Substitutions in a minibinder against an N-acetyltransferase domain

The target is an N-acetyltransferase domain-containing protein from Gammaproteobacteria.

Target sequence: MDIHLSAVSEDEFDALFSVVKQSLYVYVDSVFGWDDDFQRHRLKTDYEPNWFYWIEVAAERVGLLCFKPYACAYHIHLLIVLPEFQNQQIGKAMMYELHHRAHRENRSRVTLSSFACNTNAIRFYQSLGYQVEARDEHFFSLAFSLADFQA

Starting binder, the first reference: MYSARFLRKMLKYFRSKLRRRYGSDEPYRELLEALREAEEQGEDIFRFYERLKELLGDELERLQ

Predicted starting complex, target first:
């Protein structure tokens, strides 16, 4: 499966927001309550535009990725596969590509957080070798070590 | 003040982390009180979110 990442342009913000809302509404609403204007503000101010990518397979937009380099790591803010493309191993393929990229850049880790109630996401990351580093009532923090990574 | 509810819940969630980082509940109480006052006066409350980000550093960024 050939994964291609393409930059999200600034004029595509509404499309980006729609994808984020479709994926995260139920979790954000259950914990904090969902507010469209506040969430648009967070997406514009908490993240750099160049951290966002459309995930493409066979020239088709299948998902959205948001990640940043920090220290000797990547942090994944968002990994979203659109519902009609789920269960096709796209998430796994995207994570493998990120792990290889992190390895080539001599990074030691990939980190992320997930809502605790999203048990499918947590199971998915653990199946890839992610370890839970911290958790509380609402969130798990997970990390993947590249120390033993096989290119 | 549609955003104040969100910020109050975030402040409550981060209360223990603020206490651990600063050694007291004072940052939590000061922000919560200022938020209540701004809400009553109809003020723009997005600056309280920016202040919360400053106090927490990257812990807030890692939540999405």
């Amino acid at each position: 499966m050939d994964i291609h990442l393409s930059a999200v342009s600034e004029d595509e913000f509404d499309a980006l927001f729609s994808v984020v809302k479709q994926s995260l509404y139920v979790y954000v609403d259950s914990v904090f309550g969902w507010d469209d204007d506040f969430q648009r503000h967070r997406l514009k101010t908490d993240y750099e535009p160049n951290w966002f990518y459309w995930i493409e397979v066979a020239a088709e937009r299948v998902g959205l990725l948001c990640f940043k380099p920090y220290a000797c790591a990547y942090h994944i803010h968002l990994l979203i596969v659109l519902p009609e493309f789920q269960n096709q191993q796209i998430g796994k393929a995207m994570m493998y590509e990120l792990h290889h990229r992190a390895h080539r850049e001599n990074r030691s880790r990939v980190t992320l957080s997930s809502f605790a109630c999203n048990t499918n996401a947590i199971r998915f990351y653990q199946s890839l070798g992610y370890q839970v580093e911290a958790r509380d009532e609402h969130f798990f923090s997970l990390a993947f070590s590249l120390a033993d990574f096989q290119a | 003040m549609y955003s104040a509810r969100f910020l109050r819940k975030m402040l409550k969630y981060f209360r223990s982390k603020l206490r651990r980082r600063y050694g007291s509940d004072e940052p939590y109480r000061e922000l919560l009180e200022a938020l209540r006052e701004a809400e009553e006066q109809g003020e723009d409350i997005f600056r309280f979110y920016e202040r919360l980000k400053e106090l927490l550093g990257d812990e807030l960024e890692r939540l999405q």

All structures and binding changes here were computed from modelled interfaces, not measured.

With Lys17 to Phe, Tyr49 to Val and Gln64 to Ile, predicted binding worsened sharply. Lys17, in the binder's first helix, had formed a salt bridge with target Asp136, and Tyr49, in its third, had hydrogen-bonded to target Asp46. Neither replacement can make those bonds. Gln64, at the tail's tip, had only grazed the target. The variant could not be placed reliably, so its contacts were unknown.

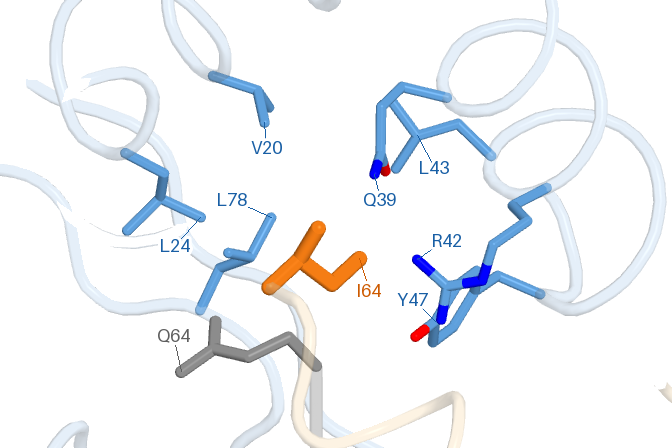
Gln64 to Ile near target Leu24, Arg42 and Tyr47, with the old side chain gray, the new one orange and target residues blue. The close-ups each come from a single predicted structure, whose polar contacts are dashed; the description keeps to bonds found in a majority of the models.

When Tyr2 to Phe and Tyr13 to Asn were introduced, the modelled complex was much weaker. Tyr13, in the first helix, had lain against target Phe32, His138 and Phe139 while hydrogen-bonding to Asp136. Asparagine is probably too small to cover that aromatic patch, though the substitution in the binder's opening loop may also have contributed.

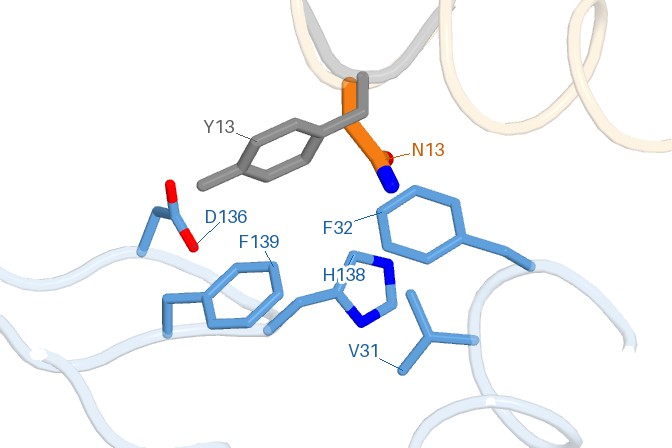
Tyr13 to Asn, overlaid on the reference pose, with target Phe32, Asp136 and Phe139.

The predicted interaction suffered with Ile45 to Thr and Arg62 to Pro. Ile45 had no consistent target contact, but Arg62, in the fourth helix, had rested on target Tyr70 and His75 and made a backbone hydrogen bond to Ser113. Proline lacks an amide hydrogen and may have distorted this stretch.

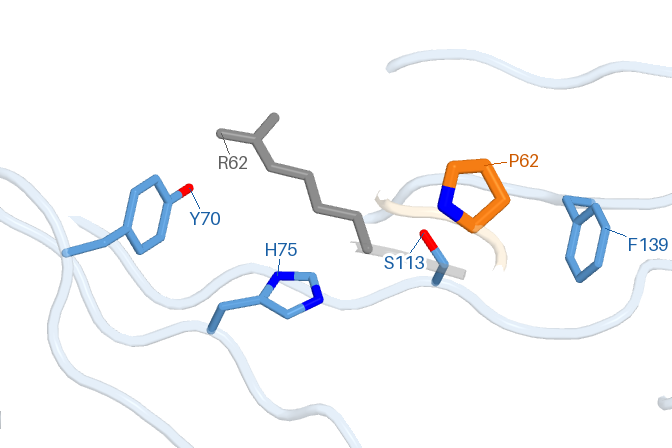
Arg62 to Pro, overlaid on the reference pose, with target Tyr70, His75 and Ser113.

The sequence containing Tyr2 to Phe and Lys53 to Ala was predicted to bind far more loosely. Alanine could not keep the third helix's salt bridge from Lys53 to target Asp46, while phenylalanine removed a hydroxyl from the ring beside target Asp35 and Asp37. Either loss could have mattered.

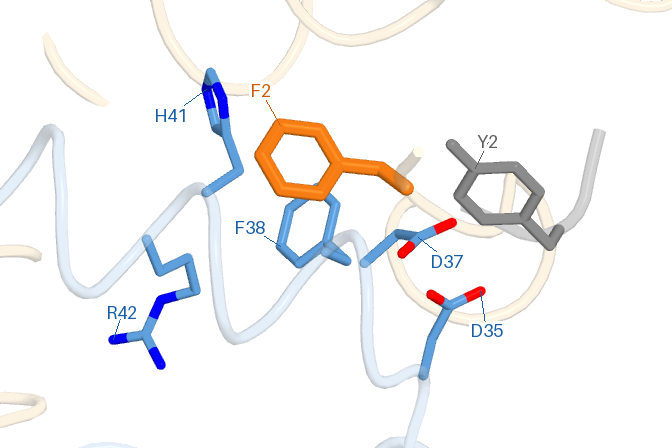
Tyr2 to Phe, overlaid on the reference pose, with target Asp35, Asp37 and His41.

Following Phe46 to Glu and Leu63 to Glu, the target was expected to be bound far less well than by the reference. Phe46, in the third helix, had contacted target Phe38 and His41, and Leu63, in the tail, had touched target Phe139. Carboxylates are costly to bury and probably suited these aromatic surfaces poorly.

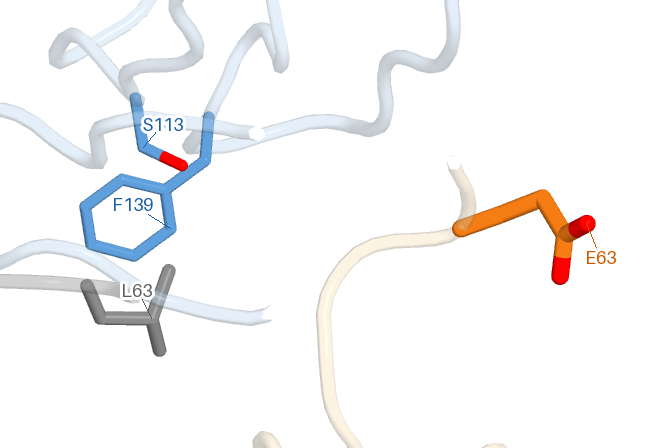
Leu63 to Glu, overlaid on the reference pose, with target Ser113 and Phe139.

According to the prediction, Lys9 to Leu and Phe46 to Leu made the binder much worse at holding the target. Lys9 had leaned on target Phe32 from the first helix. Leucine offered nonpolar contact at both sites, so hydrophobicity alone was apparently insufficient. Position 46 may need a flat ring against target Phe38.

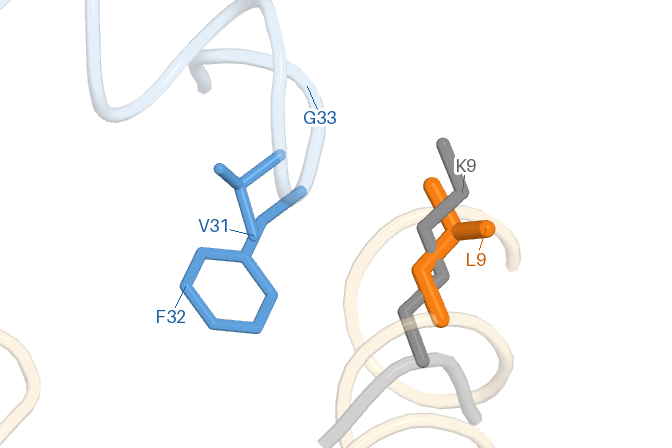
Lys9 to Leu beside target Val31, Phe32 and Gly33.

With Tyr13 to Lys and Arg62 to Asn, computed binding fell steeply. Lysine could in principle pair with target Asp136, but lacks the ring that had met target Phe32 and Phe139. Asparagine also shortened the side chain that had reached target Tyr70 and His75.

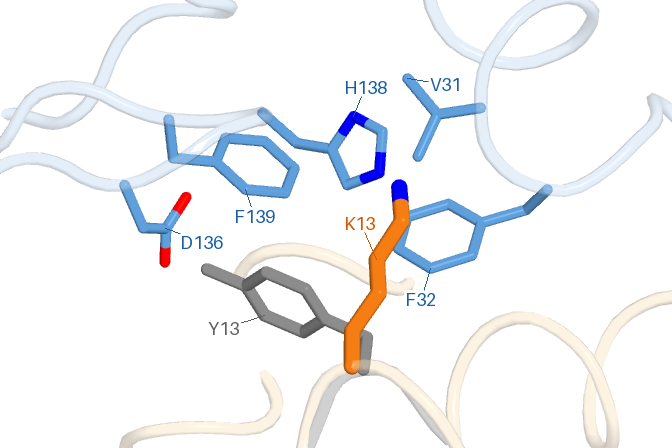
Tyr13 to Lys, overlaid on the reference pose, with target Phe32, Asp136 and Phe139.

When Leu7 to Ile and Leu63 to Arg were introduced, the predicted complex was far weaker. Leu7, in the first helix, had only brushed target Phe38. The more drastic substitution was at 63, where arginine, like glutamate earlier, put a charge in place of the nonpolar contact with target Phe139.

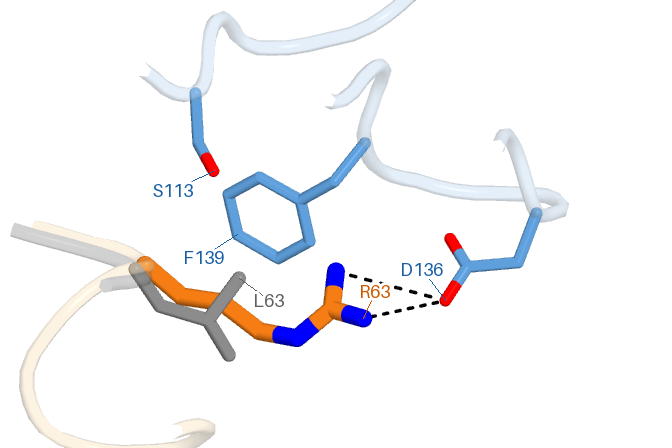
Leu63 to Arg near target Ser113, Asp136 and Phe139.

The modelled interaction suffered with Tyr2 to Asn and Tyr13 to Phe. Phenylalanine kept the ring at 13 but could not hydrogen-bond to target Asp136, and position 2 lost its ring altogether. The drop was smaller than with asparagine or lysine at 13, perhaps reflecting the ring's value, although the accompanying substitutions differed.

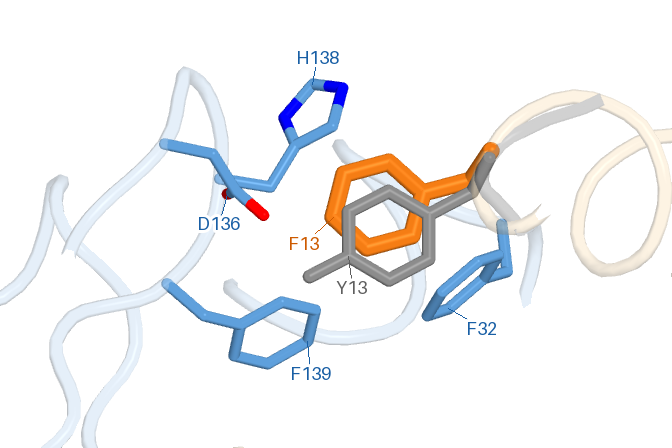
Tyr13 to Phe, overlaid on the reference pose, with target Phe32, Asp136 and His138.

The sequence containing Tyr2 to His, Leu7 to Gly and Leu63 to Arg was predicted to bind more loosely. It shrank the ring beside target Asp37, put helix-weakening glycine near target Phe38 and again placed a charge by Phe139. No dependable pose explained why it lost less than the earlier Arg63 variant.

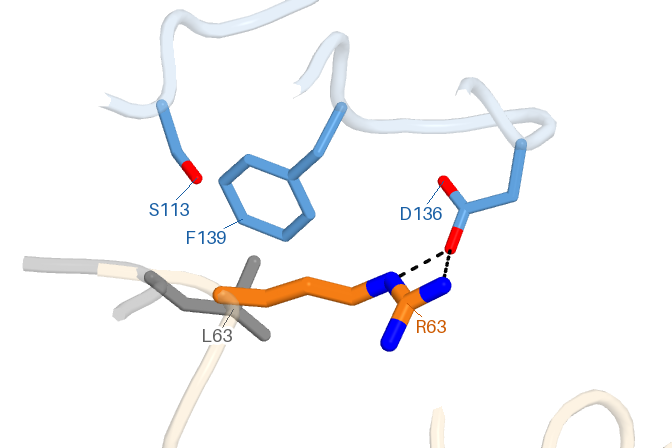
Leu63 to Arg with target Ser113, Asp136 and Phe139.

Following Glu61 to Asp and Gln64 to Asn, the target was expected to be bound better than by the reference. Both side chains became one carbon shorter. Asp61, in the fourth helix, kept the salt bridge to target Lys68 and the backbone hydrogen bond to His77, while Asn64 still made only glancing contact. Far away, binder Tyr2 gained a hydrogen bond to target His41, and binder Ser3 a backbone bond to target Asp35, suggesting that the whole binder had settled differently. This variant became the reference.

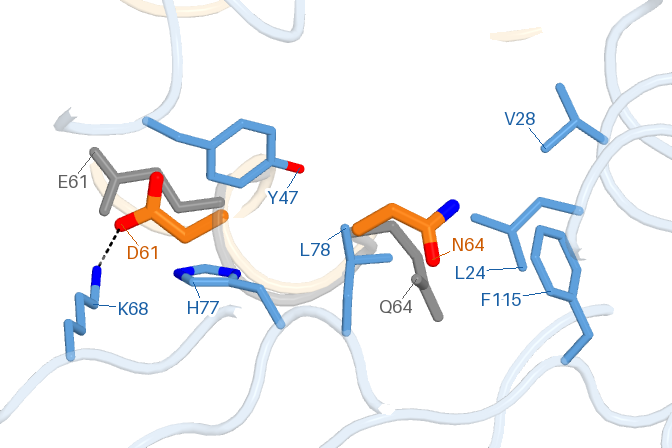
Glu61 to Asp and Gln64 to Asn with target Tyr47, Lys68 and His77.

According to the prediction, Phe6 to Arg and Tyr13 to His made the binder far worse at holding the target. Phe6 had contacted target Phe32 and Phe38 from the first helix. A charge there and a smaller, more polar ring at 13 probably eroded the aromatic packing around target Phe32.

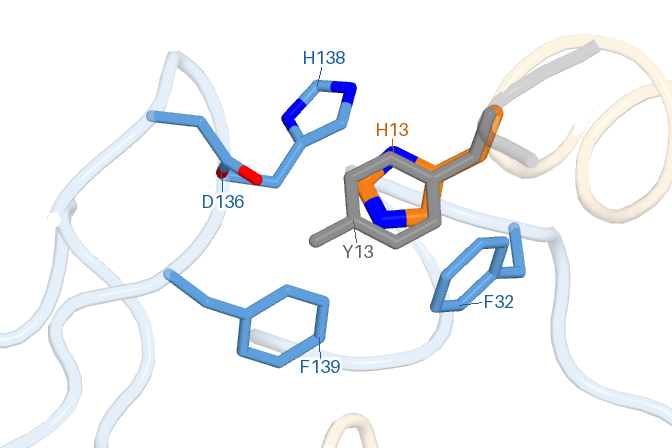
Tyr13 to His, overlaid on the reference pose, with target Phe32, Asp136 and His138.

With Phe46 to Arg and Asn64 to Gln, predicted binding worsened greatly. Glutamine merely restored the starting residue at a lightly engaged position. Arginine seemed the likelier cause, since it replaced the ring against target Phe38 and brought positive charge near target Arg42.

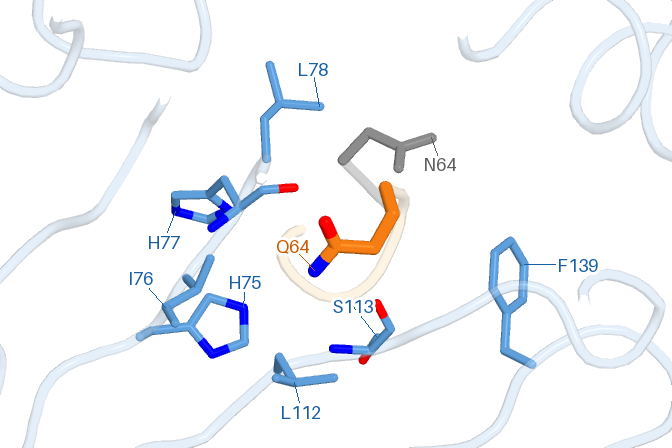
Asn64 to Gln with target His75, His77 and Leu78.

When Tyr2 to Trp and Lys53 to Arg were introduced, the computed complex was much weaker. Tryptophan removed the hydroxyl available to target His41 and added bulk. Arginine kept the charge facing target Asp46 but changed its shape. The earlier contacts did not explain so large a loss from such conservative substitutions.

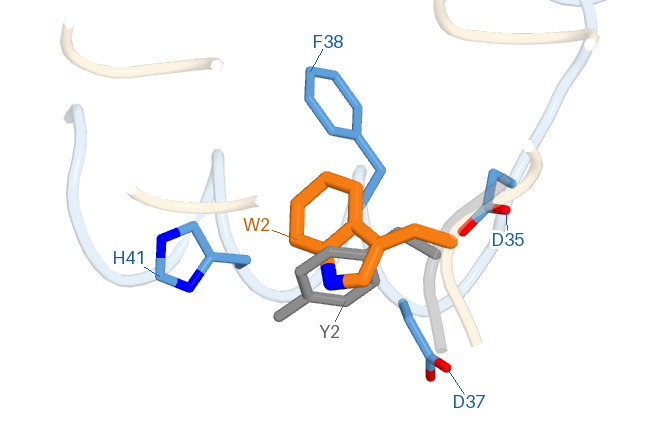
Tyr2 to Trp beside target Asp37, Phe38 and His41.

The predicted interaction benefited from Met10 to Leu and Asn64 to Pro. Leu10, in the first helix, touched target Phe32 as methionine had. Where asparagine had hardly engaged, Pro64 nestled against target Leu24 and Phe115 and made backbone hydrogen bonds to Arg42 and Tyr47. Its rigid ring may have held the tail in place. Both substitutions entered the reference.

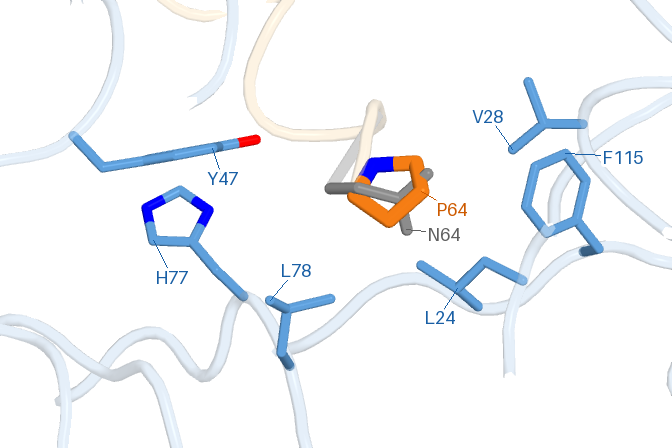
Asn64 to Pro with target Leu24, Tyr47 and Phe115.

The sequence containing Phe46 to Tyr and Pro64 to Asn was predicted to bind much more loosely. Tyrosine added a hydroxyl to the ring against target Phe38, His41 and Arg42. Asparagine removed the proline that had fitted against target Leu24 and Phe115, possibly freeing the tail again.

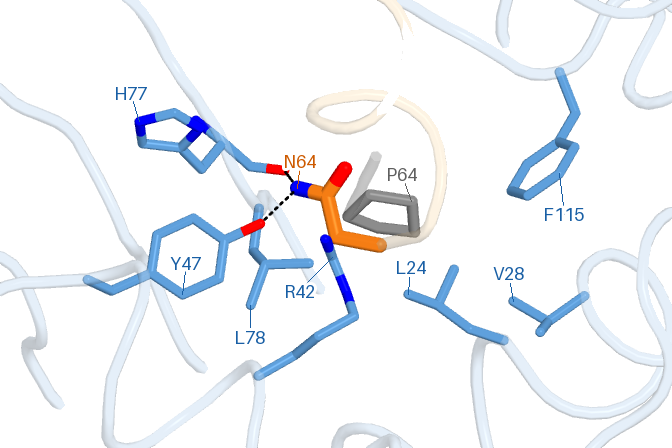
Pro64 to Asn with target Leu24, Arg42, Tyr47 and Phe115.

Following Phe46 to Tyr, Glu50 to Arg and Arg62 to Ile, the target was expected to be bound far better than by the reference. In the third helix, Glu50 had held a negative charge close to target Asp46. Arg50 instead formed a salt bridge there and hydrogen-bonded to target Thr45. Tyr46 kept its predecessor's packing and gained a hydrogen bond to target Asp46, while binder Tyr49 lost its own. Arg62 had by then shifted to pair with target Asp136 and touch Phe139. Ile62 gave up that salt bridge, kept the Phe139 contact and made a backbone bond to target Ser113. Turning repulsion into attraction plausibly helped, but no substitution was tested alone. Tyr46 evidently could be accommodated, which pointed to the loss of proline as the preceding variant's problem.

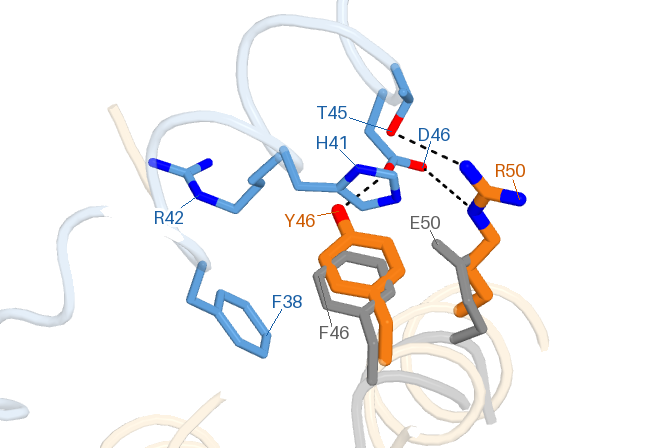
Phe46 to Tyr and Glu50 to Arg with target Phe38, Arg42, Thr45 and Asp46.

This variant was the best overall, with a confidently modelled interface and far better predicted binding than the start. It carried Leu10, Tyr46, Arg50, Asp61, Ile62 and Pro64.

Final sequence: MYSARFLRKLLKYFRSKLRRRYGSDEPYRELLEALREAEEQGEDIYRFYRRLKELLGDELDILP

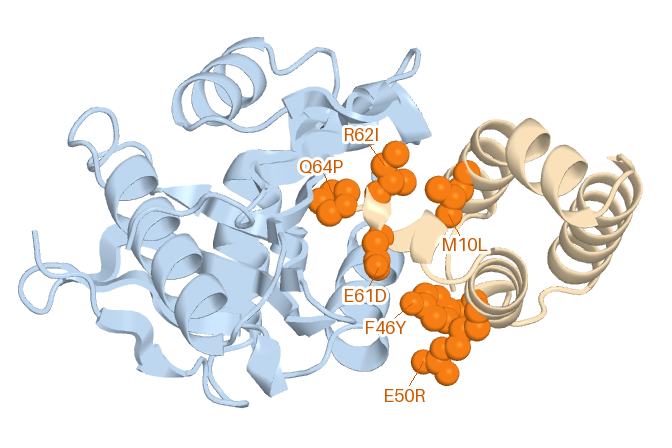
The final complex, with the target pale blue, the binder pale orange and side chains that differ from the start as orange spheres.

The predictions favor aromatic and nonpolar cover for target Phe32, Phe38 and Phe139, supplied by binder Phe6, Leu10, Tyr13, Tyr46, Tyr49, Ile62 and Leu63. Tyrosine suits 13 and 46, where it can also hydrogen-bond to target Asp136 and Asp46, and was preferred at 2, beside target His41. Target Asp46 favors positive neighbors at binder positions 50 and 53, while target Lys68 favors an acid at 61. The tail did best ending in proline against target Leu24 and Phe115, with its backbone available for hydrogen bonds. Although substitutions were only tested in combination, the predictions argue against charges at binder positions 6, 46 and 63, losing the tyrosine at 2 or 13, proline at 62, and an acid facing target Asp46.